Q: What surface of the target does the binder cover, and what are the starting sequences?

A: The target is a minor tail protein, possibly one domain of it. The binder, a 70-residue miniprotein, lays two helices across a patch of strands and adjoining loops. All structures and binding effects here are computed, and none is measured.

Target: MAVGRRFHSVTQRLTGAPVATGDTVVWRAPWPCRVTHIRAYRTGGAANAVNAKINSTNVLSANLTAGSSAFASGATDQTDDAGVGSGKMAAGDVLAFTVVSGDGTLLVLQADIEIDKDVTEL

Starting binder: SELVNALNDLREAIPYFSTRQLRNLRRNVRKFIREVEREIRREGSEEDFRIRRAAQQLLRDIERELRRRS

Here is the predicted structure of the unmutated complex.
């Protein structure tokens, strides 16, 4: 017996520490999902401006300035269609952390990912 | 704390860094630890001690992995 039922959301958080300006690939989505937030912390130096990319498309519609006393957080737009700011990922899509500028001593980025899984009870 | 949790998360990410990236991260973490130790001497909060411990654990794991790759 197979009966369709509601989607389940699973949340995970990816953490990386990019060491250079530019893109650092951090994940390939094994199933459809959505990046809901990018979070960033830096210590020392000038403020880091950061983002992320899904393949070649910016995750946030505007760059995020990394926090220095607490993590800064930027939310995606949560739109139905993929595109700049939406955070939507198809299976096989590549997520990269983007360092746009800045020279912090330690830069830590996080991506919060909400995974909608179909669960079919048999 | 959020920073302690993030530092602990980075320990799990170590196998996915290139050797060049790990060397750069090692340098950055060492510098960060010196900054935290300076803050502890000025005004050592319990949170500062937890941050130092998490960063030290991360550094040990980075160094172990770099030795494994050499």
């Amino acid at each position: 017996m197979a009966v369709g039922r509601r989607f389940h959301s699973v949340t995970q958080r990816l953490t990386g520490a990019p060491v250079a300006t530019g893109d650092t690939v951090v994940w390939r989505a094994p199933w459809p999902c959505r990046v809901t937030h990018i979070r960033a912390y830096r210590t020392g130096g000038a403020a880091n401006a950061v983002n992320a990319k899904i393949n070649s498309t910016n995750v946030l519609s505007a760059n995020l300035t990394a926090g220095s006393s607490a993590f800064a957080s930027g939310a995606t737009d949560q739109t139905d269609d993929a595109g700049v700011g939406s955070g939507k990922m198809a299976a096989g899509d590549v997520l990269a952390f983007t360092v746009v500028s800045g020279d912090g001593t330690l830069l830590v980025l996080q991506a919060d990912i909400e995974i909608d899984k179909d669960v079919t009870e048999l | 704390s959020e920073l302690v949790n993030a530092l602990n998360d980075l320990r799990e990410a170590i196998p996915y860094f290139s050797t060049r990236q790990l060397r750069n991260l090692r340098r950055n973490v060492r510098k960060f630890i010196r900054e935290v130790e300076r803050e502890i001497r000025r005004e050592g909060s319990e949170e500062d001690f937890r941050i130092r411990r998490a960063a030290q654990q991360l550094l040990r794991d980075i160094e172990r992995e770099l030795r494994r790759r050499s």

The binder's first helix covers the target's Thr15 to Ala17, Arg39, Tyr41, Phe71 and Val108. The second covers the target's Val19, Thr43, Thr105 and Leu106. Each mutant is compared with the parent, the best design up to that point.

Q: What's the likely effect of N24Q?

A: Likely a gain in binding. Binder residue 24, on the second helix, rests against the target's Val19 as either asparagine or glutamine. The extra methylene may cover that nonpolar side chain better. This mutant becomes the parent.

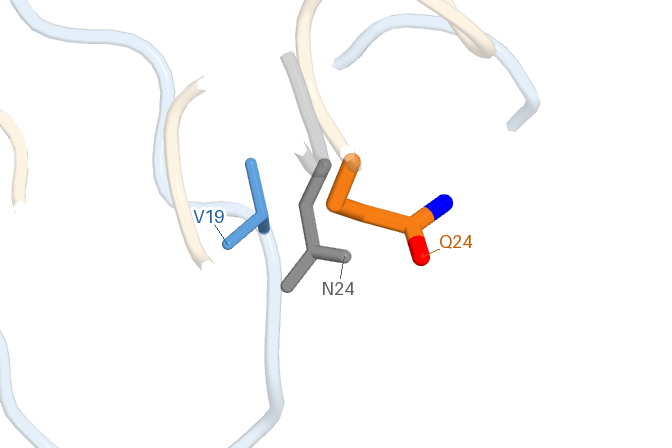
N24Q beside the target's Val19, with the old side chain gray, the new one orange and target residues blue. Throughout, dashed lines are the polar contacts of just the one model drawn; the description keeps to bonds found in a majority of the models.

Q: Is the mutant with L3W and A6Y worth synthesizing for tighter binding?

A: No, it is predicted to bind far worse. In the parent's first helix, Leu3 lies against the target's Tyr41 and Phe71, and Ala6 against Phe71. The mutant cannot be placed reliably. Two large rings may overcrowd this spot, though either could be responsible.

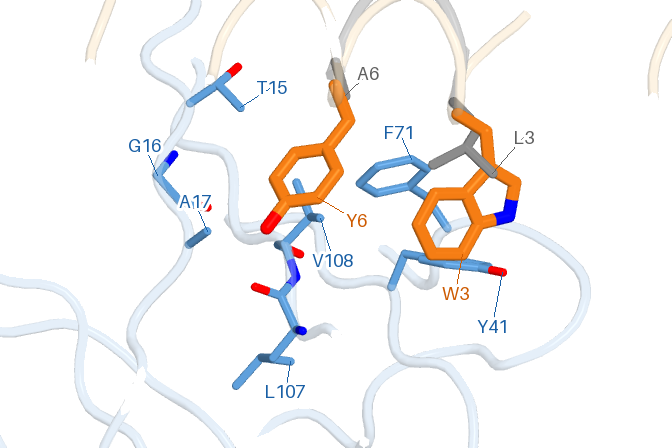
L3W and A6Y laid onto the parent's pose, near the target's Tyr41 and Phe71.

Q: Is binding preserved with Q21K?

A: Yes, essentially preserved in the prediction. Lysine at this second-helix position leans on the target's Val19 as glutamine does, probably because both have a flexible hydrocarbon stem. The parent keeps Gln21.

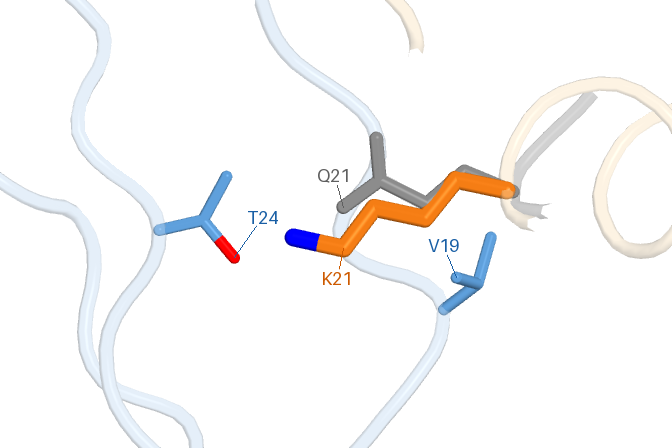
Q21K with the target's Val19 and Thr24.

Q: Were the binder to carry E35D, how would it fare?

A: Likely on par with the parent. Glu35, on the second helix, hydrogen-bonds to the target's Thr43, while the shorter aspartate makes no lasting contact. That bond seems to add little, perhaps because water is an equally good partner. Glu35 stays.

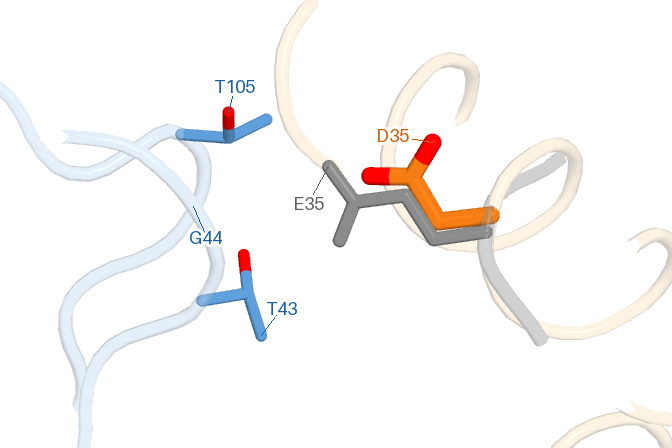
E35D with the target's Thr43, Gly44 and Thr105.

Q: Does K31G strengthen binding?

A: No, predicted binding stays about the same. Lys31, on the second helix, lies against the target's Thr105, which glycine only grazes. The contact looks dispensable, and the parent is unchanged.

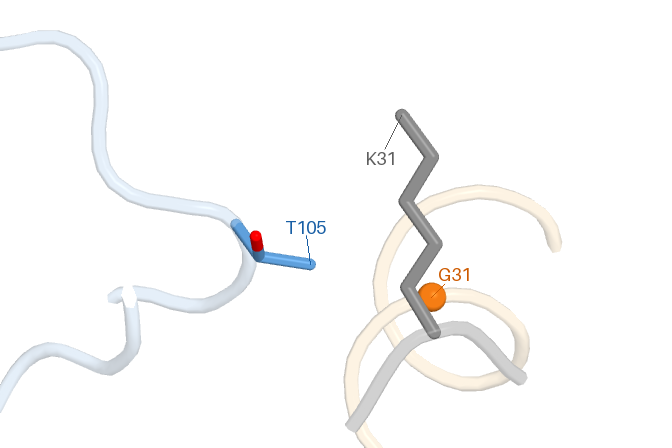
K31G beside the target's Thr105.

Q: What's the likely effect of L7Y?

A: Likely a large loss in binding. Leu7, on the first helix, just brushes the target's Leu106. Tyrosine presses against Leu106 and Val108, but the binder's Asn28 loses its contact with the target's Thr105. The ring may gain its contacts by pushing the second helix out of position.

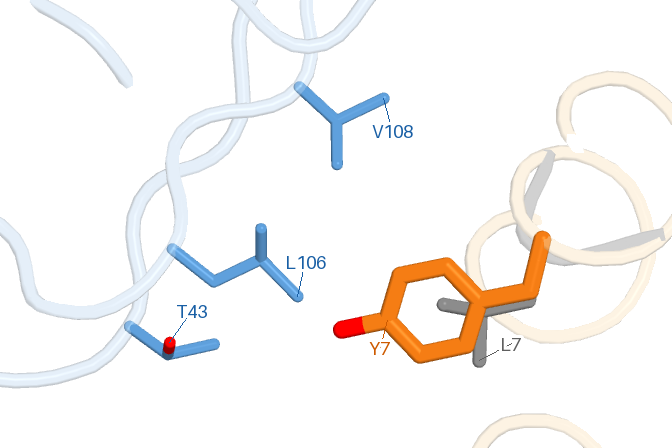
L7Y with the target's Thr43, Leu106 and Val108.

Q: Is a mutant combining L7E and E35D worth making?

A: No, it probably binds far worse. The parent has Leu7 near the target's Leu106 and Glu35 bonded to its Thr43, whereas the mutant has no dependable pose. Since E35D alone is neutral, suspicion falls on L7E, which puts a charge in a nonpolar spot.

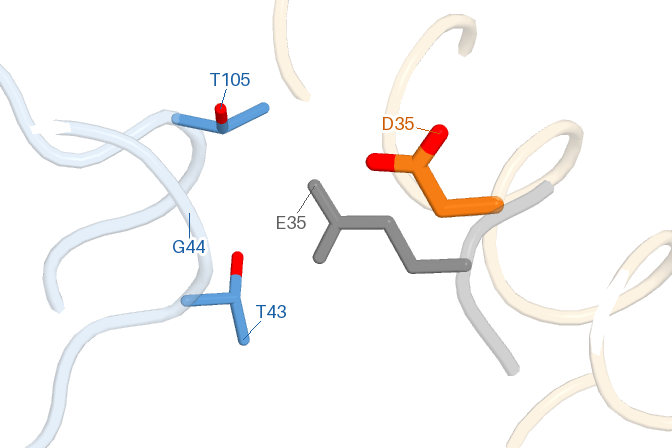
E35D, from the mutant that also carries L7E, with the target's Thr43, Gly44 and Thr105.

Q: Is binding preserved with L7F?

A: No, it is predicted to fall, though less than with tyrosine. Phenylalanine makes fuller contact with the target's Leu106 than leucine does, so the contacts don't explain the loss. All three replacements fit the idea that this position suits a nonpolar side chain of leucine's size.

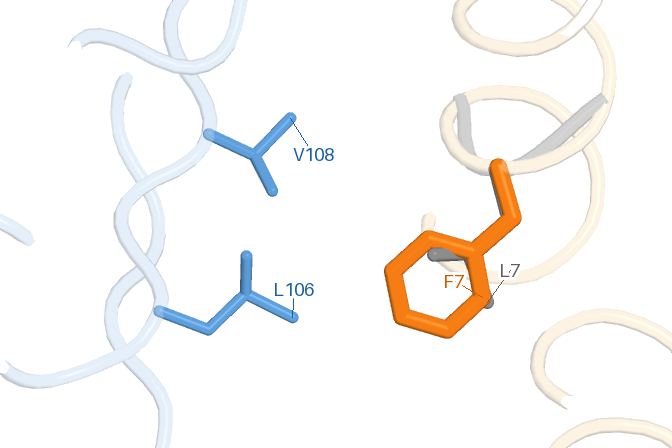
L7F with the target's Leu106 and Val108.

Q: How would a binder with L3R, L10Y and L25K fare?

A: Likely far worse than the parent. The binder's Leu3 normally meets the target's Tyr41 and Phe71, Leu10 sits on its Thr15, Gly16, Ala17 and Val108, and Leu25 skims its Ala17, Val19 and Leu106. The mutant's placement is uncertain. Two new charges and a bulky ring could each disrupt this largely nonpolar contact.

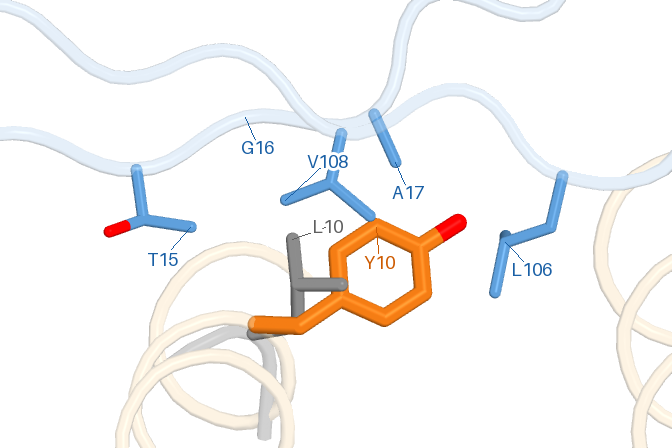
L10Y, from the triple mutant laid onto the parent's pose, with the target's Thr15, Gly16, Ala17 and Val108.

Q: Do A13Q and V29F together strengthen binding?

A: No, predicted binding gets much weaker. Binder residue 13, on the first helix, only grazes the target's Thr15 before and after. On the second helix, Phe29 settles against the target's Leu106, which valine hardly reaches, and Leu25 gains contact with the target's Ala17. These contacts don't account for the loss, and neither substitution is isolated.

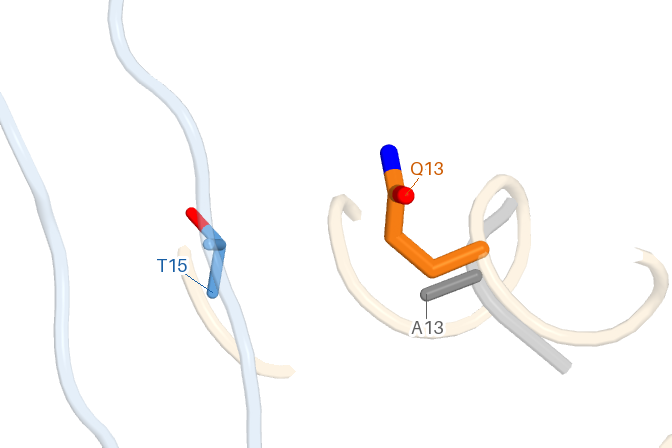
A13Q, from the mutant that also carries V29F, beside the target's Thr15.

Q: What's the likely effect of Q21Y with K31S?

A: Likely a large loss. Tyr21 keeps glutamine's contact with the target's Val19, and also touches the target's Ala17 and hydrogen-bonds to its backbone. Ser31 gives up most of lysine's contact with the target's Thr105. Because glycine is tolerated at 31, the tyrosine is the likelier cause, though its contacts don't show why.

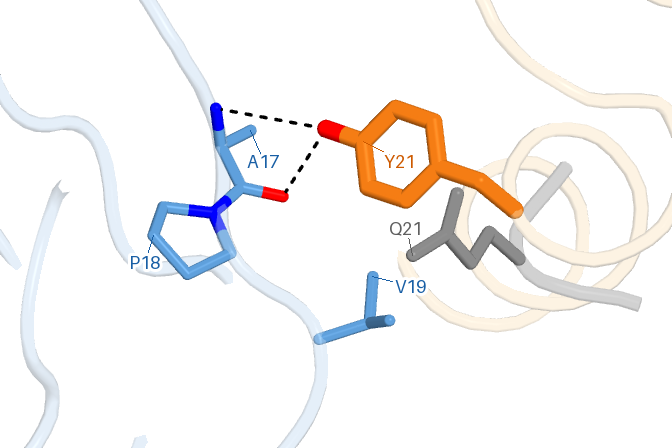
Q21Y, from the mutant that also carries K31S, with the target's Ala17, Pro18 and Val19.

Q: Is L10Q worth synthesizing?

A: No, it probably binds far worse. Leu10, on the first helix, covers the target's Thr15, Gly16, Ala17 and Val108, and with glutamine no convincing complex emerges. The two are similar in size, so the likely problem is burying a polar amide where leucine makes hydrophobic contact.

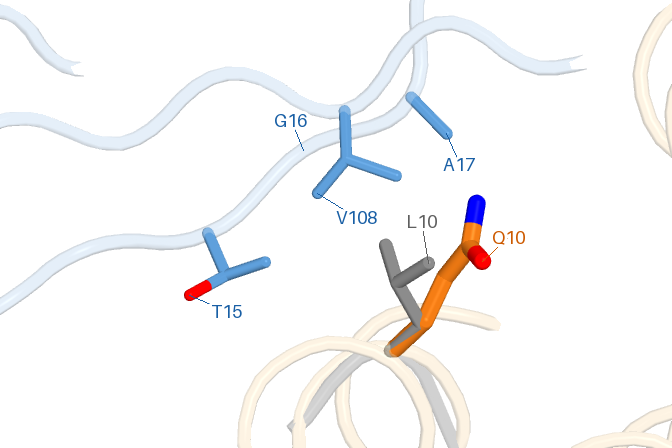
L10Q laid onto the parent's pose, with the target's Thr15, Gly16, Ala17 and Val108.

Q: Is binding preserved with Q24M, K31G and S45T?

A: Preserved and improved, by prediction. Met24 takes over glutamine's contact with the target's Val19, Gly31 gives up most of lysine's contact with its Thr105, and loop residue 45 makes no lasting target contact either way. With K31G neutral alone, a more hydrophobic partner for Val19 is a plausible explanation, but Q24M is not isolated. All three pass into the new parent.

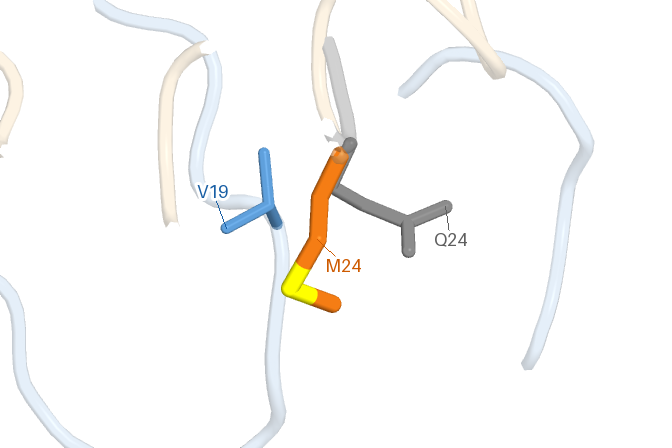
Q24M, from the triple mutant, beside the target's Val19.

Q: Were the binder to carry L7F, L25Q and G31Y, how would it fare?

A: Likely far worse than the parent. Phe7 meets the target's Leu107, where leucine brushed Leu106. Gln25 rests on the target's Ala17, replacing leucine's light contacts with Ala17, Val19 and Leu106, and Tyr31 reaches its Thr43, where glycine grazed Thr105. Meanwhile the binder's Ala6 loses the target's Phe71, and Leu10 loses its Val108, suggesting a displaced first helix. L7F is unfavorable alone, but the others may contribute.

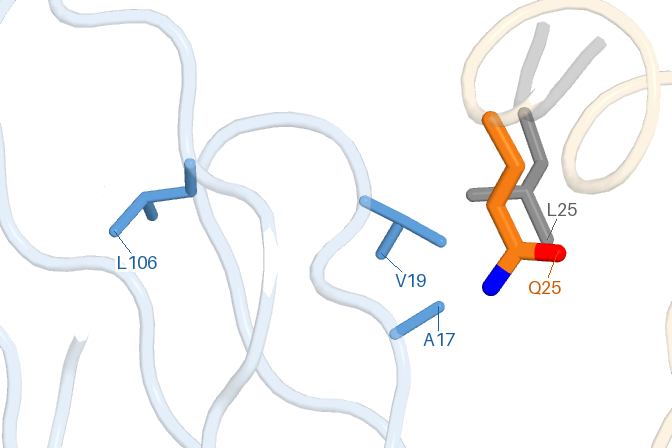
L25Q, from the triple mutant, with the target's Ala17, Val19 and Leu106.

Q: Do A13Y, F32Q and E35K strengthen binding?

A: No, predicted binding is much weaker. In the parent, Ala13 grazes the target's Thr15, Phe32 lies on its Thr43 and Leu106, and Glu35 hydrogen-bonds to its Thr43 and Thr105. The mutant has no trustworthy pose. Added bulk, a lost ring and a reversed charge are all possible causes.

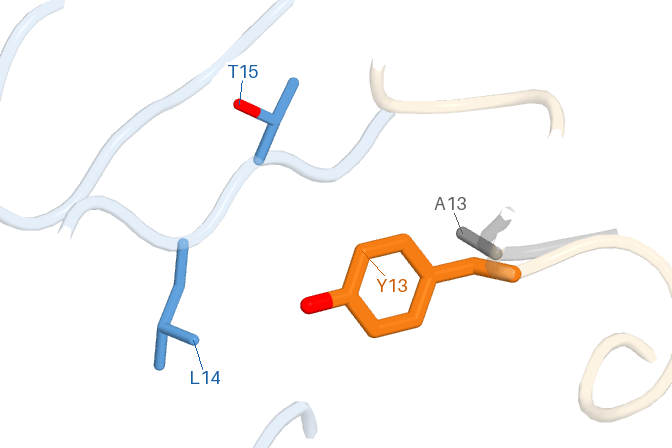
A13Y, from the triple mutant laid onto the parent's pose, with the target's Leu14 and Thr15.

Q: What's the likely effect of L25R with E35D?

A: Likely a large loss. The parent's Leu25 sits lightly among the target's Ala17, Val19 and Leu106, and Glu35 bonds to its Thr43 and Thr105. The mutant cannot be docked with confidence. E35D is neutral in an earlier parent, which points to the long, charged arginine being ill suited to those nonpolar neighbors.

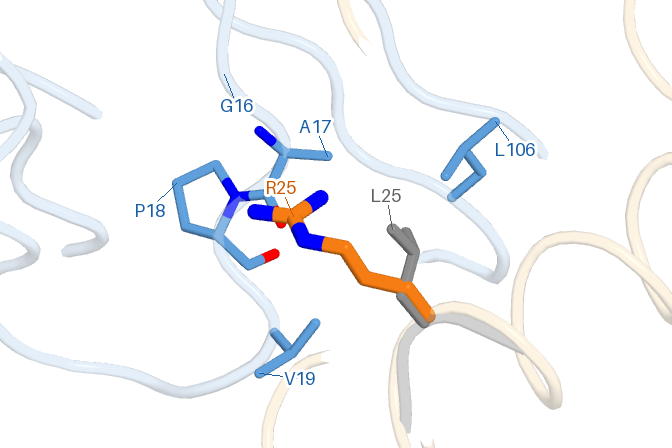
L25R, from the double mutant laid onto the parent's pose, with the target's Ala17, Val19 and Leu106.

Q: Is the mutant with F17Y and F32H worth synthesizing?

A: Yes, likely worth it, as predicted binding improves. The binder's Phe17, in a loop, rests on the target's Ala17, and tyrosine hydrogen-bonds to that residue's backbone. His32 keeps phenylalanine's contacts with the target's Thr43 and Leu106, and a more polar ring may suit this mixed surface. Either substitution could supply the gain, and both are kept.

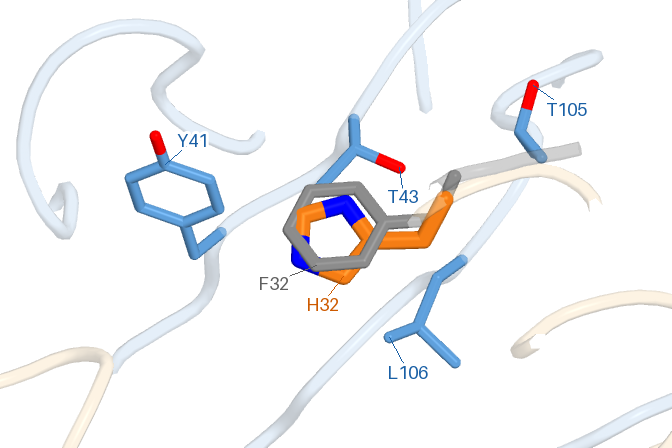
F32H, from the mutant that also carries F17Y, with the target's Tyr41, Thr43, Thr105 and Leu106.

Q: Which design is best overall?

A: That last mutant, which differs from the start by F17Y, N24M, K31G, F32H and S45T. It is predicted to bind far better than the starting design, and its modelled interface is confident.

Final binder: SELVNALNDLREAIPYYSTRQLRMLRRNVRGHIREVEREIRREGTEEDFRIRRAAQQLLRDIERELRRRS

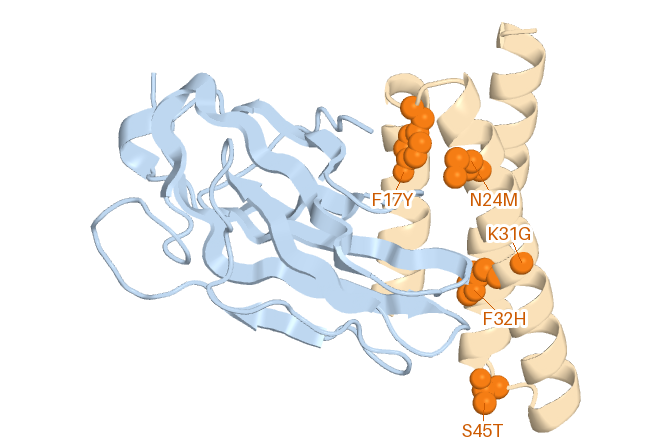
The final complex, with the target pale blue, the binder pale orange and side chains that differ from the start as orange spheres.

Q: What does this target want from a binder?

A: The predictions favor a compact nonpolar face on the first helix. Leucine at 10, over the target's Thr15 to Ala17 and Val108, and leucine at 7 have the clearest support. Leu3 and Ala6 against the target's Tyr41 and Phe71, and Leu25 by its Val19, also look worth keeping, on evidence from combined substitutions. Glu2 forms a salt bridge with the target's Arg39 and Asp9 a hydrogen bond with its Thr15, though neither is varied.

Elsewhere, the favored design has a long, uncharged side chain at 24 against the target's Val19, a tyrosine at 17 bonding to its Ala17 backbone, and a histidine ring at 32 over its Thr43 and Leu106. Binder positions 21, 31 and 35 tolerate lysine, glycine and aspartate respectively. The predictions disfavor aromatic rings at 7, a polar residue at 10 and probably charges at 7 or 25. They also argue against adding bulk just to make contacts, since several mutants touch more of the target yet are expected to bind worse.